# Minibinder variants against a DUF433 domain-containing protein

Target, a DUF433 domain-containing protein: MVQATEHLYIVKDEHILGGEPIIKGTRTSVRAIVETWRMGVSPEEIPQGLPHLTLAQVFDALSYYSDHQDEINAYIERNRIPDELIDPLVRDL

Starting binder: SLEKRLDTVGDELAERKFILEIKFEQHLRRTGPPDPEAEAARLMRGIDKSIENQATDLLGKVAAEAAAEAAQ

In silico complex, binder last:
């Protein structure tokens, strides 16, 4: 069942990424948006690579992160890809 | 359930691939190689291989969990 949060566009669905915060109506997680933003992609640029998202949804995901940093950071760390599983061609990027 | 676990693996692999693709795009933007199409093709092969390795790892864990449940 989809669980609403206090953020208009952010929900949790137990069938998607084990209930991680996602953008409502999508399978795109708050974690993915935060990681993209941390790599230097501006909020305005994120929908260019994810054209199903609006800028309002992107800012709402970042707002959720601002309110729930420990939760999202834990998801980021838990899903960190071990280096041995990353091909050398892309490991040093 | 197995179905729920496989759906979760699929979602995770899709997110991991997306993160690697962002790294590759930022690399191309930062380095500006003389033949960006050739460099992009090379990096995409590395992304594909990385995702294959991760799929094997995650699916192996699902198989181990299913085996443990059947032994109960």
């Amino acid at each position: 069942m989809v669980q609403a949060t206090e953020h208009l566009y952010i929900v949790k669905d137990e069938h998607i990424l084990g209930g991680e915060p996602i953008i409502k109506g999508t399978r795109t997680s708050v974690r993915a948006i935060v990681e993209t933003w941390r790599m230097g992609v501006s909020p305005e640029e994120i929908p260019q690579g994810l054209p199903h998202l609006t800028l309002a949804q992107v800012f709402d995901a970042l707002s959720y992160y601002s309110d729930h940093q420990d939760e999202i950071n834990a998801y980021i760390e838990r899903n960190r890809i071990p280096d041995e599983l990353i091909d050398p061609l892309v490991r040093d990027l | 359930s197995l179905e729920k676990r496989l759906d979760t693996v699929g979602d995770e692999l899709a997110e991991r691939k997306f993160i690697l693709e962002i790294k590759f795009e930022q690399h191309l933007r930062r380095t500006g190689p003389p033949d960006p199409e050739a460099e992009a093709a090379r990096l995409m092969r590395g992304i594909d291989k990385s995702i294959e390795n991760q799929a094997t790892d995650l699916l192996g864990k699902v198989a181990a969990e299913a085996a443990a449940e059947a032994a109960q």

All structures and outcomes here are computed predictions, untested by experiment.

## Both helices along the target's loops

Next to the starting design, the T8N variant is predicted to bind about equally well. On binder helix 1, T8 only grazes target G18, whereas N8 rests against target L17 and hydrogen-bonds to its backbone. The added contact brings no clear benefit, and T8 stays.

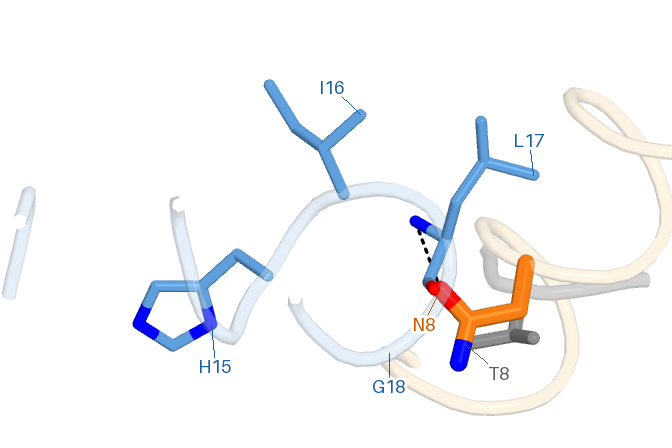
T8N beside target H15, I16, L17 and G18, with the old side chain gray, the new one orange and target residues blue. Dashes in these pictures mark polar contacts in a single prediction; the discussion ignores those that don't recur across predictions.

With R42D/G46I, on helix 2, predicted affinity is roughly retained. D42 gives up the arginine's contact with target L89, while I46 fills space against target D87 and V90. Contacts are also gained and lost elsewhere, so the effects may cancel. Neither substitution is kept.

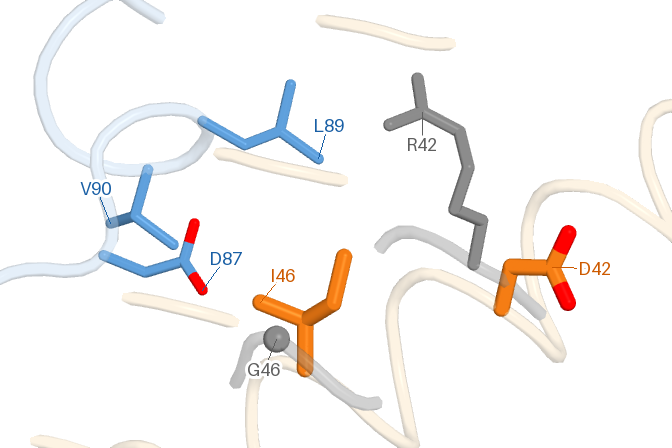
R42D/G46I with target D87, L89 and V90.

Bearing E12G/K23F, the binder is expected to bind far less strongly. In helix 1, E12 forms a salt bridge with target R31, and K23 lies against target M39 and L93. The variant cannot be placed reliably, and this round does not separate the two substitutions. Both are dropped.

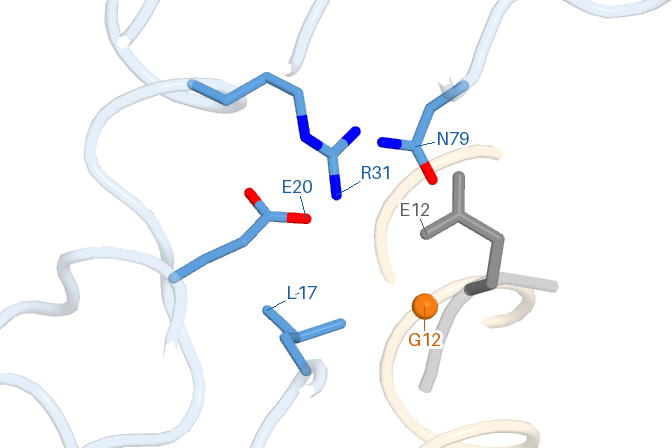
E12G with target L17, E20, R31 and N79.

The F18L/L43V variant is modelled to bind about as well as the best design so far, which remains the start. Binder L18 still reaches target L50, but the shorter V43 only brushes target V90. The smaller hydrophobic pair seems tolerated.

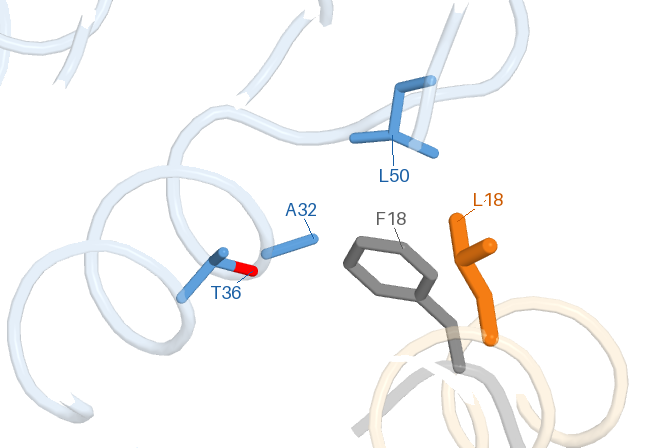
F18L with target A32, T36 and L50.

For R42K, computed affinity is about the same, and R42 stays. Both long, positively charged side chains lie against target L89.

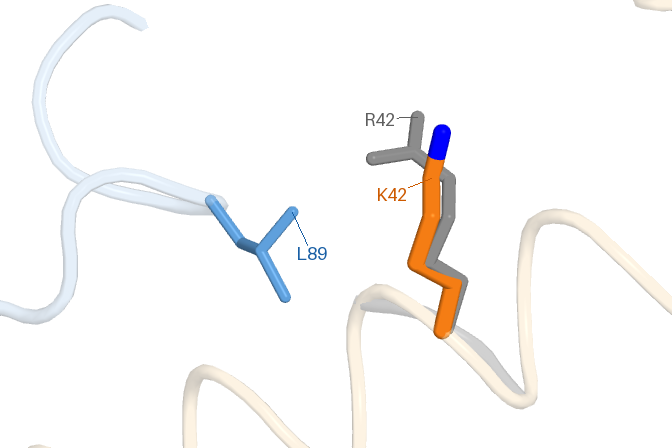
R42K with target L89.

## The surface around target M39 and L85

Carrying I22Y/N53D, the binder is predicted to bind less strongly, and the pair is dropped. Binder I22 sits against target T36 and M39, and binder N53 against target L85. The variant has no dependable placement. Tyrosine's bulk or a charge beside leucine could be responsible.

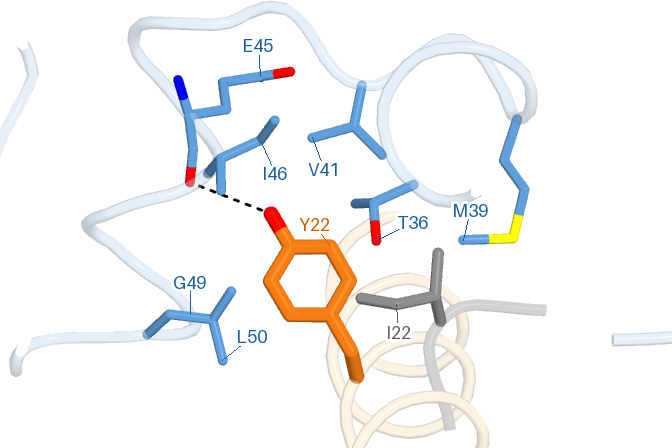
I22Y with target residues including T36, M39 and V41.

Next to the best design so far, I47T/N53D is expected to bind far worse, and it is set aside. Binder I47 only skims target V90, N53 touches target L85, and the new contacts are uncertain. N53D is common to this round and the previous one, but is not tested alone.

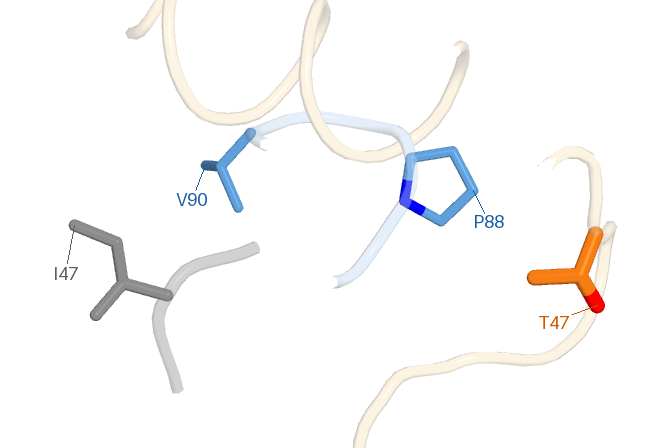
I47T laid onto the earlier design's pose, with target P88 and V90.

## The two ends of helix 1

With R29H, predicted affinity holds about level. The binder loses its salt bridge to target E45, while binder Q26 gains a hydrogen bond to the backbone of target M39. The bridge appears dispensable or compensated. R29 stays.

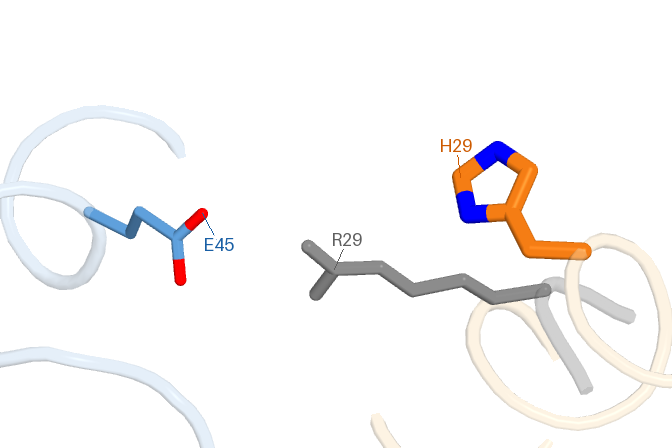
R29H with target E45.

Bearing K4R, the binder has essentially unchanged predicted strength. K4 hardly reaches target E14, whereas R4 leans on target H15, apparently to little effect. It is not carried forward.

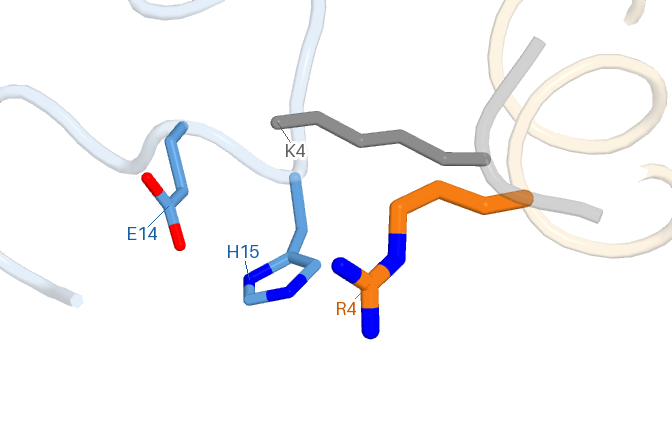
K4R with target E14 and H15.

## The target's C-terminal stretch and R31 region

The K23F variant is predicted to bind worse than the best design so far and is dropped. Its placement is uncertain, but a rigid ring may not fit where flexible lysine lies along target M39 and L93. The loss is smaller than with E12G/K23F, suggesting that glycine adds a cost there, perhaps by loosening the helix.

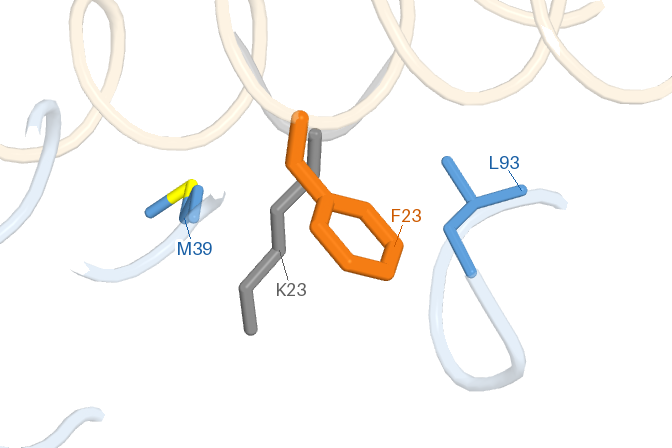
K23F laid onto the earlier design's pose, with target M39 and L93.

With S50K, computed affinity is diminished, so S50 stays. This helix 2 serine hydrogen-bonds to the backbone of target D87. The variant yields no trustworthy arrangement, but lysine is plausibly too long for such a close approach.

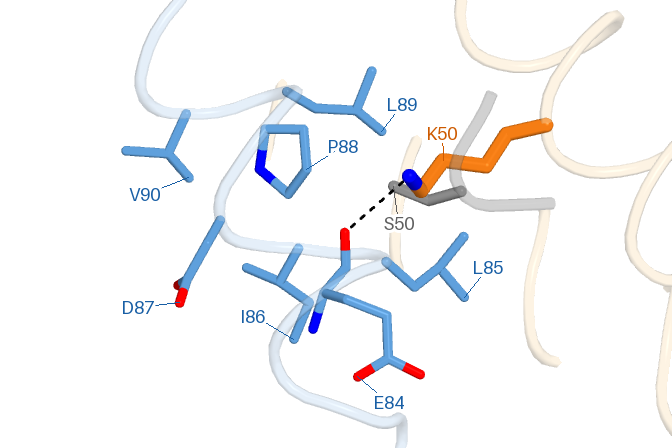
S50K with the target stretch from E84 to V90.

Bearing E12S/F24D, the binder is expected to bind far less strongly, and both substitutions are discarded. Binder E12 contacts target R31 and N79, while F24 just grazes target L93. The new contacts cannot be read with confidence. Replacing a large hydrophobic ring with a charge could disturb the binder's own fold, though the serine may also contribute.

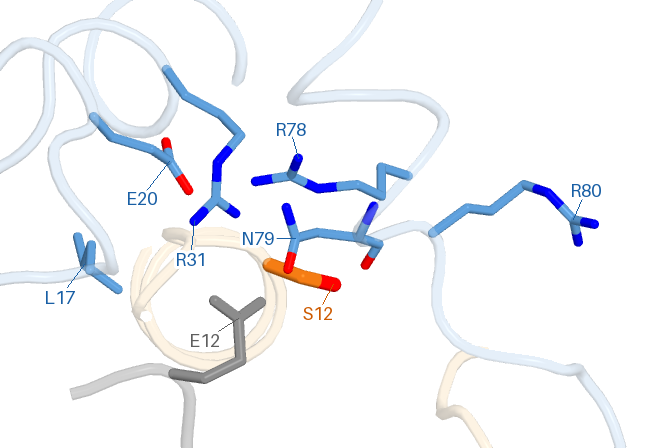
E12S laid onto the earlier design's pose, with target residues including L17, E20, R31 and N79.

Next to the best design so far, the E12I variant is predicted to bind better. Binder E12 pairs with target R31 but also sits near the negative charge of target E20. I12 has neither interaction and lightly touches target L17 and N79. Relief from repulsion, and from shielding a charge from water, may outweigh the lost salt bridge. Glycine and serine also remove the charge, but they lack isoleucine's hydrophobic bulk and appear only alongside other substitutions. E12I is carried forward.

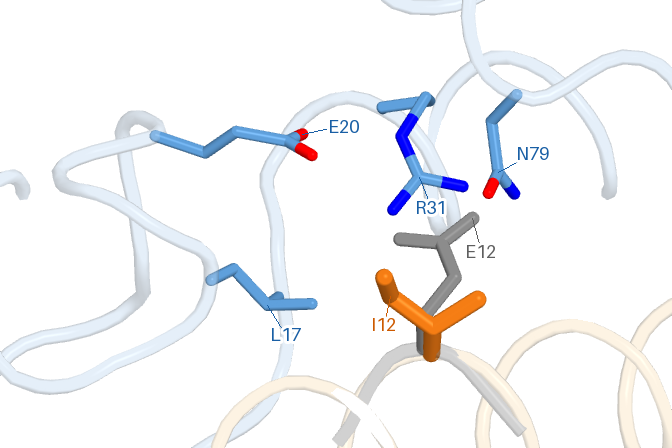
E12I with target L17, E20, R31 and N79.

With L43M added to the E12I design, modelled affinity is roughly retained. On helix 2, methionine keeps leucine's contact with target V90 and extends to target L93. The extra reach makes no clear difference, and L43 stays.

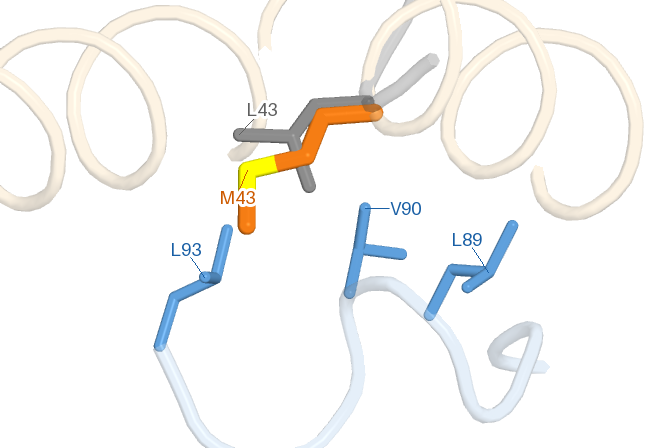
L43M with target L89, V90 and L93.

## The target helix from A32 to M39

Bearing I19F, the binder is predicted to bind far more strongly than the E12I design. On helix 1, I19 touches target E35 and M39. F19 keeps both and also reaches target A32, so the broad ring probably covers this helix face more fully. Binder T8 now meets target L17, and binder E15 meets target A32. The gain comes even though E15 loses its hydrogen bonds to target S29 and nears the like charge of target E35, and binder R29 loses its salt bridge. I19F is carried forward.

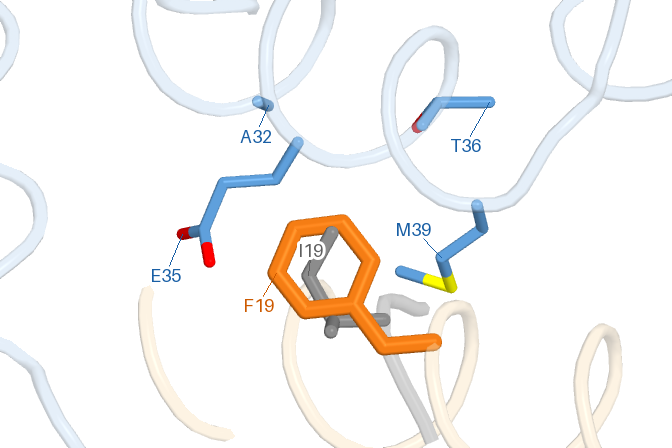
I19F with target A32, E35, T36 and M39.

## The loops at target H15 and I81

Next to the best design so far, the K4D/Q54I variant is expected to bind better. Binder K4 now rests against target H15, and D4 keeps that contact while adding a hydrogen bond. On helix 2, Q54 touches target I81 and L85, whereas I54 offers a wholly nonpolar side chain to I81 alone. Elsewhere, binder R16 gains a salt bridge with target E35 while approaching the like-charged target R31, and binder I22 loses contact with target T36. Either substitution, or both, could supply the gain, and both are kept.

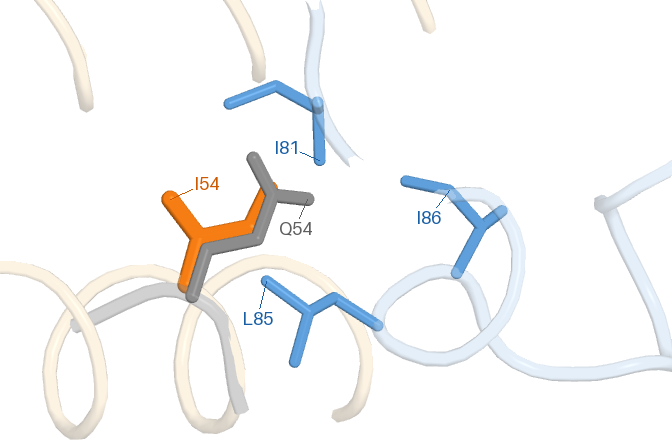
Q54I with target I81, L85 and I86.

## The whole interface

The best design overall is K4D/E12I/I19F/Q54I, predicted to bind far better than the start, with a confidently modelled interface.

Its sequence: SLEDRLDTVGDILAERKFFLEIKFEQHLRRTGPPDPEAEAARLMRGIDKSIENIATDLLGKVAAEAAAEAAQ

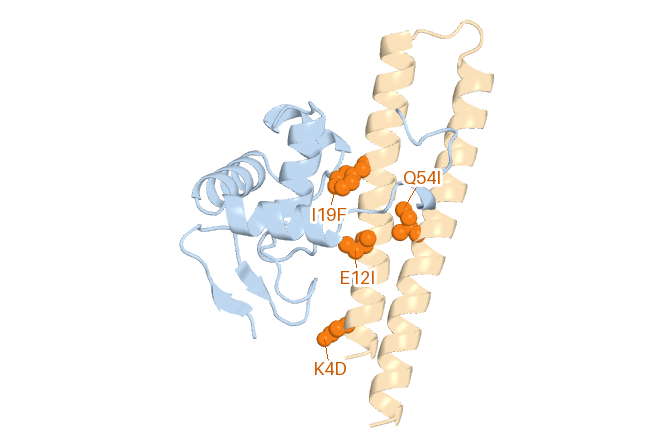
The final complex, with the target pale blue, the binder pale orange and the K4D/E12I/I19F/Q54I side chains as orange spheres.

The predictions favor a binder whose helix 1 presents hydrophobic side chains to the target. The clearest preferences are phenylalanine at binder position 19, against target A32, E35 and M39, and isoleucine over glutamate at 12, beside target L17. Aspartate at 4, facing target H15, and isoleucine at 54, facing target I81, are favored as a pair. Binder D11, E15 and R16 form salt bridges with target R27, R31 and E35 respectively, though no round tests them.

The predictions also favor keeping a flexible lysine at binder position 23 and a small hydrogen-bonding serine at 50, while positions 8, 18, 29, 42, 43 and 46 tolerate the substitutions tried. They argue against K23F and S50K individually, and against E12G/K23F, I22Y/N53D, I47T/N53D and E12S/F24D as combinations. An extra contact is not enough on its own, since those made by T8N, K4R and L43M leave predicted affinity about where it was.